# Substitutions in a nanobody against a 4'-phosphopantetheinyl transferase

The target was a 4'-phosphopantetheinyl transferase superfamily protein from a Saprospiraceae bacterium.

Target sequence: MPLLESRYLPEQVSLAIWKIEEDDQYFLRLLDLTKEEEEEVNTLKGRRKTEWLASRWCWNALAKDLDHGPIVKDEFGKPCIKNSNWHMSISHTHEYTAVITAPLLVGIDIQKKVEKITRLAKKFLNDNEQEQVELSATPIDHLHVYWGAKESLYKAWGRKSMDFKQNLFVRPFNLELGTSKGTVEKEGLLEFDIRFEINPAYVLVYAVERHQ

Starting nanobody, numbered sequentially along the chain: EVQLQASGGGLVQAGGSLRLSCAASGRDFSSYDMAWFRQAPGKEREFVTAIDPTGTYTSYTDSVKGRFTISRDNAKNTVYLEMNSLKPEDTAVYYCATLSDDYYYGQVSELHVEYWGQGTQVTVSS

Predicted complex (target, then binder):
Amino acid sequence: MPLLESRYLPEQVSLAIWKIEEDDQYFLRLLDLTKEEEEEVNTLKGRRKTEWLASRWCWNALAKDLDHGPIVKDEFGKPCIKNSNWHMSISHTHEYTAVITAPLLVGIDIQKKVEKITRLAKKFLNDNEQEQVELSATPIDHLHVYWGAKESLYKAWGRKSMDFKQNLFVRPFNLELGTSKGTVEKEGLLEFDIRFEINPAYVLVYAVERHQ
Amino acid sequence: EVQLQASGGGLVQAGGSLRLSCAASGRDFSSYDMAWFRQAPGKEREFVTAIDPTGTYTSYTDSVKGRFTISRDNAKNTVYLEMNSLKPEDTAVYYCATLSDDYYYGQVSELHVEYWGQGTQVTVSS
């Protein structure tokens, strides 16, 4: 069965999701890694090495269709596309990796649901956002969307010193609609469209900068 | 699985220095982003600092910038926290942790933690 799910969305947003079932040798035989990538992967072991390889394979499939170069890191450690003004973001769980790219700022987050998120809610939600969770019939799902949205906004911004309560805001949303809006308020204001998807395997959230 | 043990805590006077160590057992230490968290009496556990697998990218909470330095020695499976100019407000149990995400800008939270170590007590007297 094919493990790659590719989506080509409006406004040149593209993403891919891969279920990781292969070992390192599968990816190593298929990837044409740069020297820098070989040095990076050789520092990794175990599951983290497998996740890294799967994310690069997932990116290679998407990048080839869009004529993008390899991933490099900027001065903040953010993954970037070599020699391009386009943006990309990566996220993974133990079982899945997801990559996204667009001409505007993007961030993506894929995670498994965990009950401990309820204990941590007040660390990343402002009072208004906490009130929305209190009104939810399925608060753990709601919390994971909030967390994934704030992670996506944070990754899209890509700079240091971000406060999840004071710099990242997510508008109220209906879990069934799969959409929201968010803002990054740091040295100005940026607006984002937020999309999300909840299923038994994962919570997927991504943020795409709105063109003004 | 990874087991983490923080050590090197103790009692120190304000303005003093202390170095914490976090020894890891198990495979894959060199693959993890590593972090220090702390929990002061009556407070919630908070992020202090993080370091990527290569040691190239570090992050610090604002209250410790310029005073604390994170480093790692992958050959010894150990992360260090050098603490200088200690203040009574630094009194806490300090925990080392592995992170599940290799991307950390600014505030790292407990949601990023994959494995927790046992803590070591740091007490800074006035």
């Amino acid at each position: 069965m094919p493990l790659l799910e590719s989506r080509y969305l409006p406004e040149q947003v593209s993403l891919a999701i891969w279920k990781i079932e292969e070992d390192d040798q599968y990816f190593l035989r298929l990837l044409d890694l740069t020297k820098e990538e070989e040095e990076e992967v050789n520092t990794l072991k175990g599951r983290r090495k497998t996740e890294w390889l799967a994310s690069r394979w997932c990116w290679n499939a998407l990048a080839k269709d869009l004529d993008h170069g390899p991933i490099v890191k900027d001065e903040f450690g953010k993954p970037c596309i070599k020699n391009s003004n386009w943006h990309m973001s990566i996220s993974h769980t133990h079982e899945y990796t997801a990559v996204i790219t667009a001409p505007l700022l993007v961030g993506i987050d894929i995670q498994k649901k965990v009950e401990k998120i309820t204990r941590l809610a007040k660390k990343f939600l402002n009072d208004n956002e906490q009130e929305q969770v209190e009104l939810s019939a399925t608060p753990i799902d709601h919390l994971h969307v909030y967390w994934g949205a704030k992670e996506s906004l944070y990754k899209a911004w890509g700079r240091k010193s971000m406060d999840f309560k004071q710099n990242l805001f997510v508008r109220p949303f209906n879990l069934e609609l799969g959409t929201s809006k968010g803002t990054v308020e740091k040295e100005g204001l940026l607006e984002f469209d937020i999309r999300f998807e909840i299923n038994p395997a994962y919570v997927l959230v991504y943020a795409v900068e709105r063109h003004q | 699985e990874v087991q983490l043990q923080a050590s090197g805590g103790g009692l120190v006077q304000a303005g003093g220095s202390l170095r914490l160590s976090c020894a890891a057992s198990g495979r894959d230490f060199s693959s993890y982003d590593m972090a220090w968290f702390r929990q002061a009496p009556g407070k919630e556990r908070e992020f202090v600092t993080a370091i990527d697998p290569t040691g190239t990218y570090t992050s610090y909470t604002d209250s410790v910038k310029g005073r604390f330095t994170i480093s790692r020695d992958n050959a010894k499976n150990t992360v260090y926290l050098e603490m200088n100019s200690l203040k009574p407000e630094d009194t806490a149990v300090y925990y080392c942790a592995t992170l599940s995400d290799d991307y950390y800008y600014g505030q790292v939270s407990e949601l990023h933690v994959e494995y927790w170590g046992q803590g070591t007590q740091v007490t800074v007297s006035s």

All structures and binding outcomes here were computed predictions, not measurements.

## D33Y

With D33Y present, the binder's predicted hold on the target stayed about the same. In CDR1, Asp33 had only grazed target Arg48, and the larger tyrosine merely brushed Arg48 and Lys73. Small contact changes elsewhere brought no net benefit, so the starting design remained the current lead.

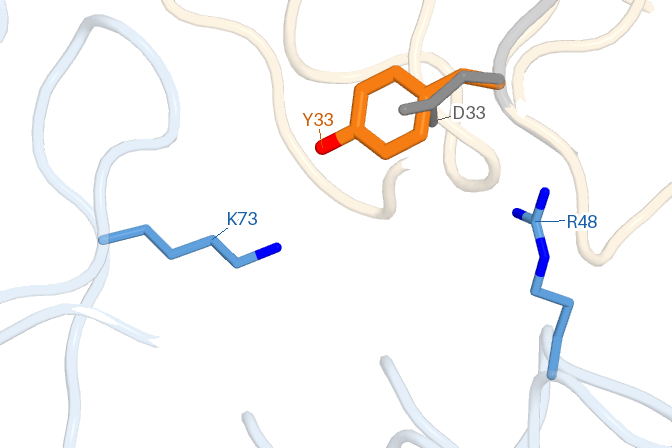
D33Y beside target Arg48 and Lys73, with the old side chain gray, the new one orange and target residues blue. The close-ups each come from a single predicted structure, whose polar contacts are dashed; only those that persist from model to model count as bonds in the text.

## Y57V

The Y57V substitution seemed to hurt predicted binding. Tyr57 in CDR2 had rested against target Phe76 and Gly77, whereas valine made no lasting contact, probably because it was too short. Hydrogen bonds from binder Ser30 and Gly106 to the target also disappeared, and the variant was dropped.

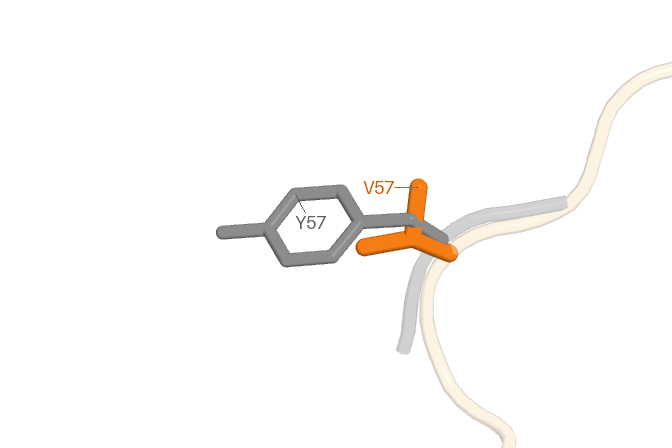
Y57V, with the old binder laid onto the new pose and no target residue near enough to draw.

## Q107Y

The binder bearing Q107Y was predicted to stick to the target better than the current lead. Gln107 in CDR3 had only skimmed target Met162, Asp163 and Phe164. Tyrosine packed against target Trp147, Tyr154 and Phe164, and its backbone hydrogen-bonded to Tyr154. Binder Ser109 also settled against Trp147. A ring probably suited this aromatic cluster better than a flexible amide, and Q107Y was carried forward.

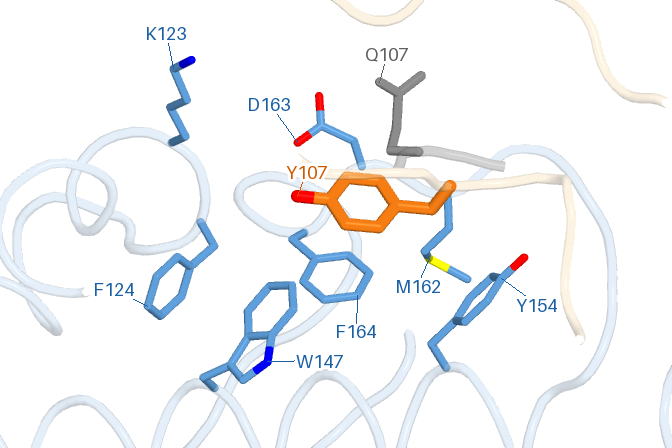
Q107Y among target residues including Trp147, Tyr154 and Phe164.

## S100R

Versus the current lead, the S100R variant was modelled as an equally good binder. Ser100 in CDR3 had lightly touched target His92, while arginine formed a salt bridge with target Asp109. However, binder Asp101 lost its bridge to target Lys155, and both it and binder Asp102 ended up near acidic target residues. These effects may have cancelled, and serine stayed.

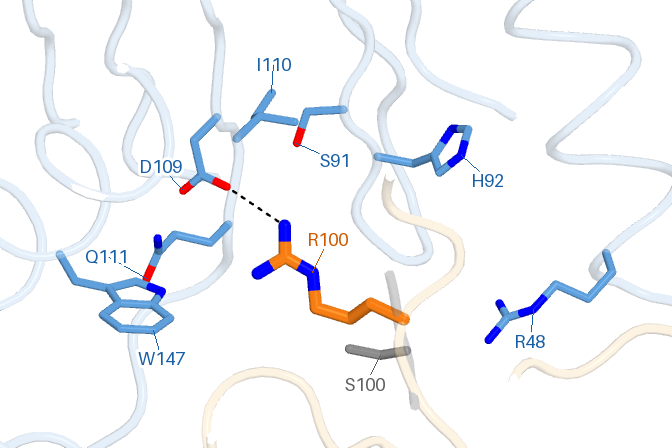
S100R with nearby target residues including Ser91, His92 and Asp109.

## E110D

Introducing E110D brought a decline in predicted binding. Glu110 in CDR3 had formed a salt bridge with target Arg119 and leaned on Leu120. The shorter aspartate paired with target Lys123 instead, and that lysine lost its contacts with binder framework residues Glu44 and Arg45. Since the charge was unchanged, reach probably mattered. Glutamate was retained.

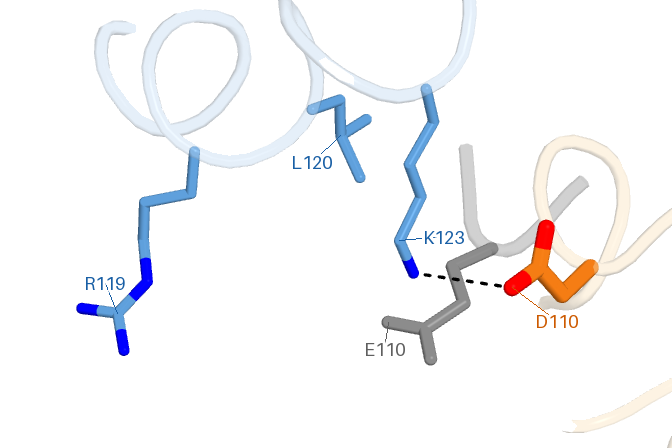
E110D beside target Arg119, Leu120 and Lys123.

## P53H

With P53H in place, the binder's hold on the target was predicted to tighten. Pro53 in CDR2 had made no stable contact. Histidine hydrogen-bonded to target Thr43 and packed against Thr43 and Leu44, while binder Thr54 also met Thr43. A ring able to both pack and hydrogen-bond apparently suited this partly polar patch, outweighing some lost CDR3 contacts. The current lead became P53H+Q107Y.

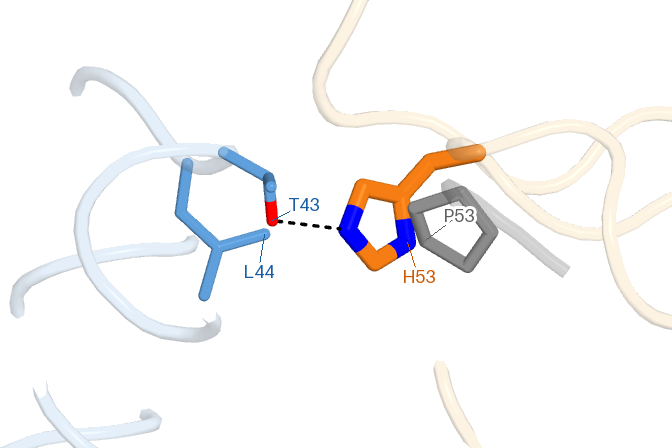
P53H next to target Thr43 and Leu44.

## Y107Q

The Y107Q reversion appeared to harm modelled binding. Back at binder position 107, glutamine gave up the packing against target Trp147, Tyr154 and Phe164 for glancing contact with Met162, Asp163 and Phe164. This supported the value of the ring even with binder His53 present, and Tyr107 was kept.

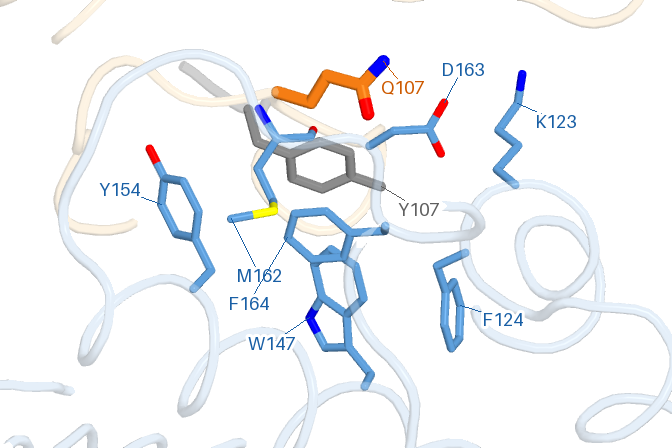
Y107Q with target residues including Trp147, Tyr154, Met162 and Phe164.

## Y104H

The binder carrying Y104H was expected to stick about as well as the current lead. Tyr104 in CDR3 had lain against target Lys78, Pro79, Tyr154 and Lys155. Histidine kept the contacts with Tyr154 and Lys155 and added a hydrogen bond to target Glu151, which may have compensated for its smaller footprint. The substitution was not adopted.

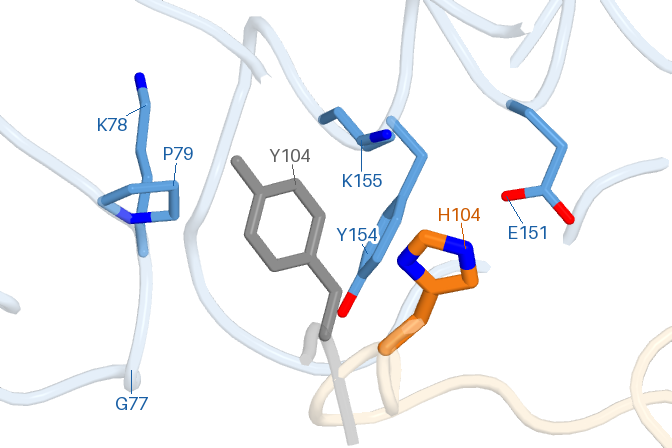
Y104H among target residues including Lys78, Pro79, Glu151, Tyr154 and Lys155.

## Y107I

Against the current lead, the Y107I variant was predicted to be the weaker binder. Where tyrosine had nestled into the aromatic cluster, isoleucine only brushed target Tyr154, Met162 and Phe164 and no longer packed against Trp147. Taken with the glutamine result, this suggested that the site needed a ring's size and flatness, beyond simple hydrophobicity. Binder Tyr107 stayed.

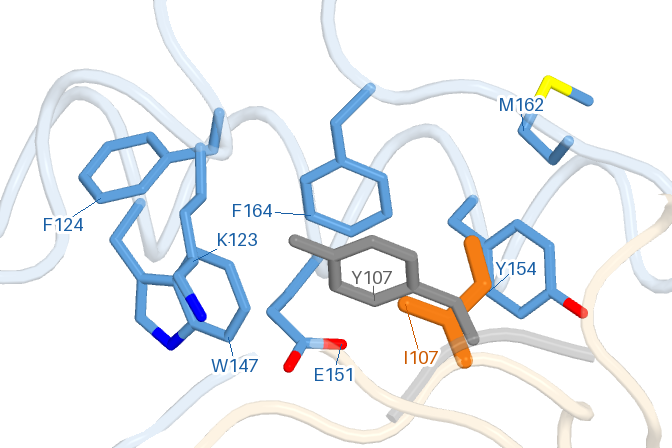
Y107I near target residues including Trp147, Tyr154, Met162 and Phe164.

## Y104I

Introducing Y104I lowered predicted binding. Isoleucine retained none of the tyrosine's packing against target Lys78, Pro79, Tyr154 and Lys155, and binder His53 and Thr54 lost their contacts with target Thr43. Because histidine had been tolerated, a flat ring probably fitted here better than a branched aliphatic chain. The variant was set aside.

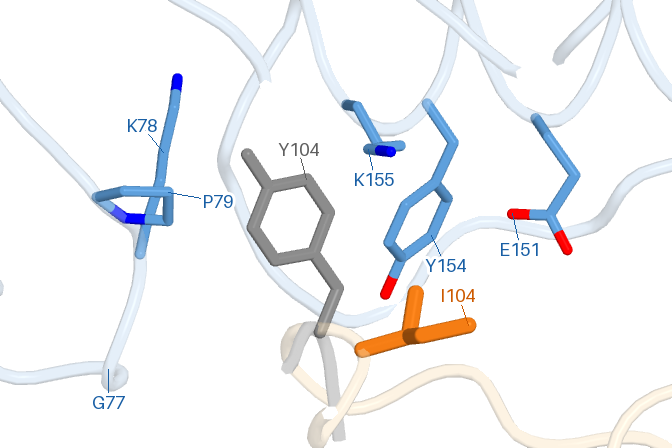
Y104I with target residues including Lys78, Pro79, Tyr154 and Lys155.

## L111Y

Once L111Y was present, the binder's modelled hold on the target loosened sharply. Leu111 in CDR3 had sat in a largely hydrophobic pocket formed by target Lys116, Ile117, Leu120, Phe124 and Trp147. Tyrosine gained a hydrogen bond to target Gln111 but lost the packing against Lys116 and Phe124, and binder Ser109 came away from Trp147. The pocket probably could not accommodate the longer, polar-tipped ring well, so leucine was kept.

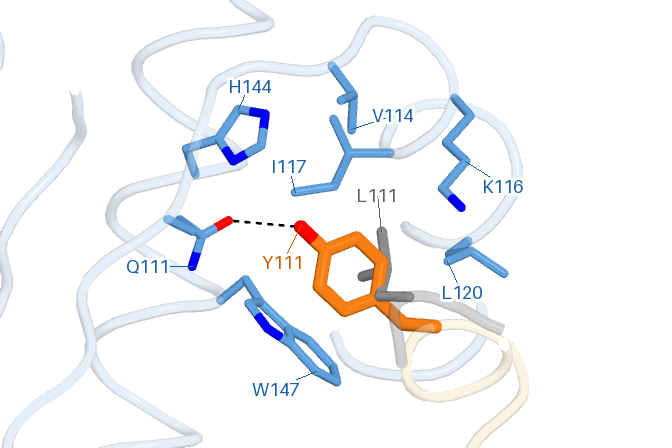
L111Y among target residues including Gln111, Ile117, Leu120 and Trp147.

## E110F

The E110F substitution seemed to hurt predicted binding severely. Phenylalanine lay against target Leu120 and Lys123, but the salt bridge to Arg119 and the backbone hydrogen bond to Lys116 were gone. Binder Tyr107 and Ser109 also lost target Trp147, and binder Gly106 lost its hydrogen bond to target Tyr154. Together with E110D, this suggested that Glu110 helped position the whole stretch of CDR3. It remained in the current lead.

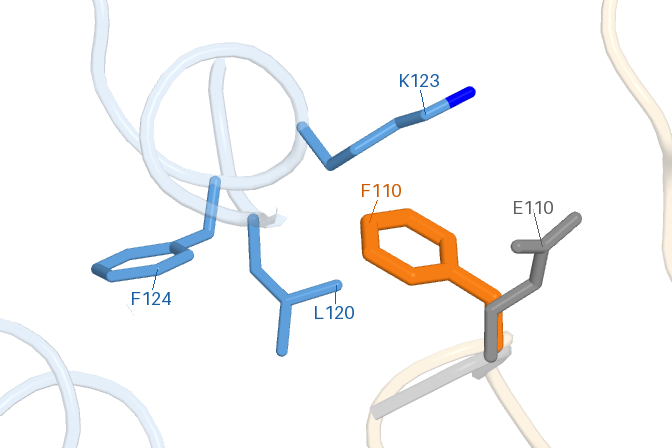
E110F beside target Leu120, Lys123 and Phe124, with the old binder laid onto the new pose.

## S30M

The binder bearing S30M was computed to stick about as well as the current lead. Serine and methionine alike only grazed target Thr43 and Lys45, and no other contacts shifted. This CDR1 position seemed too peripheral for a longer hydrophobic chain to matter, and serine stayed.

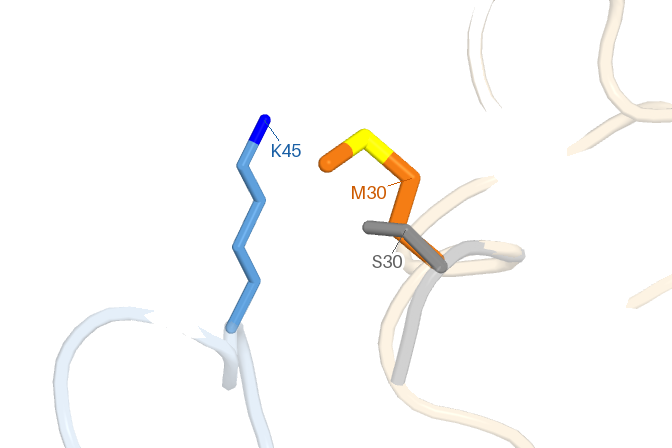
S30M near target Lys45.

## Y115F

Compared with the current lead, the Y115F variant was predicted to be a roughly equal binder. Neither ring made sustained contact with the target from this end of CDR3, so the hydroxyl appeared dispensable. Binder Leu99 lost a backbone hydrogen bond to target Arg48, while binder Asp101 gained packing against target His92. The substitution was not carried forward.

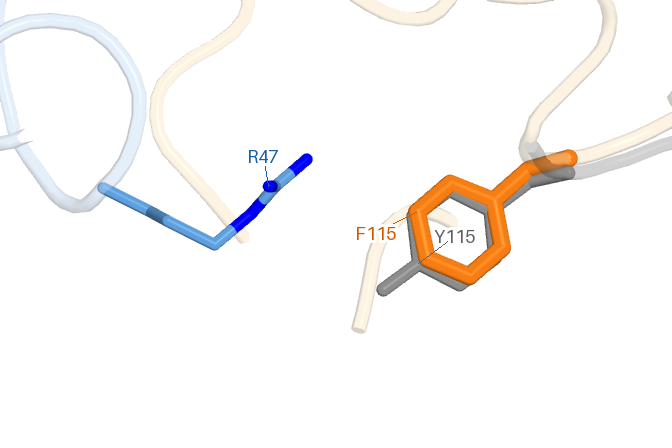
Y115F near target Arg47.

## Y57R

Introducing Y57R gave an improvement in predicted binding. Binder Tyr57 had packed against target Gly77, whereas arginine only skirted the target's Asp74, Glu75, Phe76 and Gly77, so the contacts did not explain the gain. A long, positive side chain may have been attracted to the acidic pair, something neither tyrosine nor valine could offer, although no salt bridge appeared. The substitution was kept.

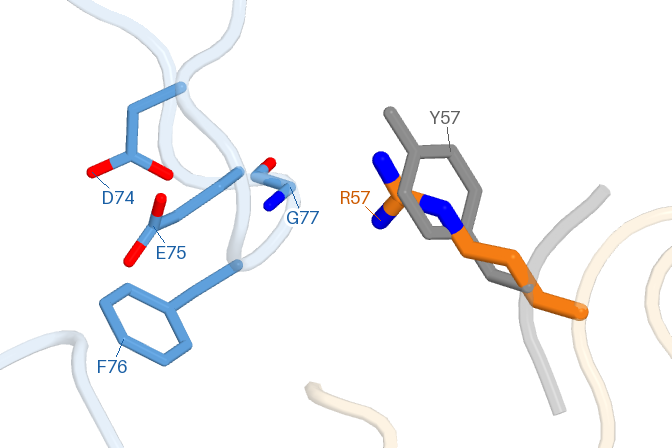
Y57R beside target Asp74, Glu75, Phe76 and Gly77.

## P53H+Y57R+Q107Y

The best design overall combined P53H+Y57R+Q107Y. It was predicted to bind far better than the starting nanobody, and its interface was modelled with confidence.

Final sequence: EVQLQASGGGLVQAGGSLRLSCAASGRDFSSYDMAWFRQAPGKEREFVTAIDHTGTRTSYTDSVKGRFTISRDNAKNTVYLEMNSLKPEDTAVYYCATLSDDYYYGYVSELHVEYWGQGTQVTVSS

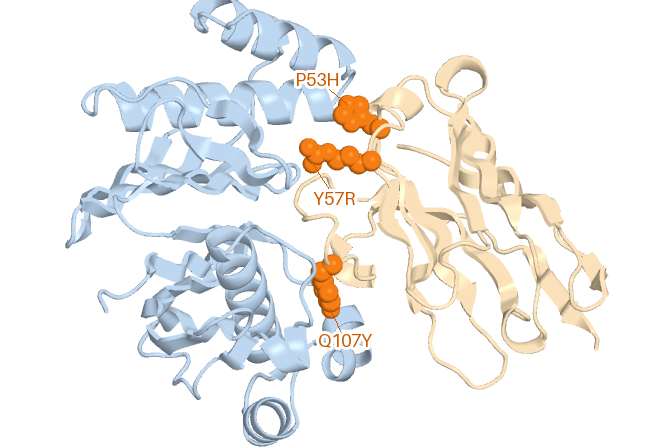
The whole final complex, with the target pale blue, the binder pale orange and the side chains of P53H+Y57R+Q107Y as orange spheres.

## What the predictions favored

CDR3 carried most of the modelled interface. The predictions favored tyrosine at binder position 107, against target Trp147, Tyr154 and Phe164, and leucine at 111, in the pocket around target Ile117, Leu120 and Phe124. Binder position 110 did best with glutamate, which reached target Arg119. At binder position 104, either tyrosine or histidine supplied a suitable ring for target Tyr154 and Lys155.

In CDR2, the predictions favored His53 against target Thr43 and Leu44, and Arg57 near target Asp74 and Glu75, though the reason for the latter remained uncertain. The substitutions tried at binder positions 30, 33, 100 and 115 made little difference.

The predictions argued against branched aliphatic residues at binder positions 57, 104 and 107, glutamine at 107 and a shorter acid at 110. Above all, they disfavored bulky aromatics at 110 and 111, where new contacts did not make up for the lost salt bridge or the altered fit in the pocket.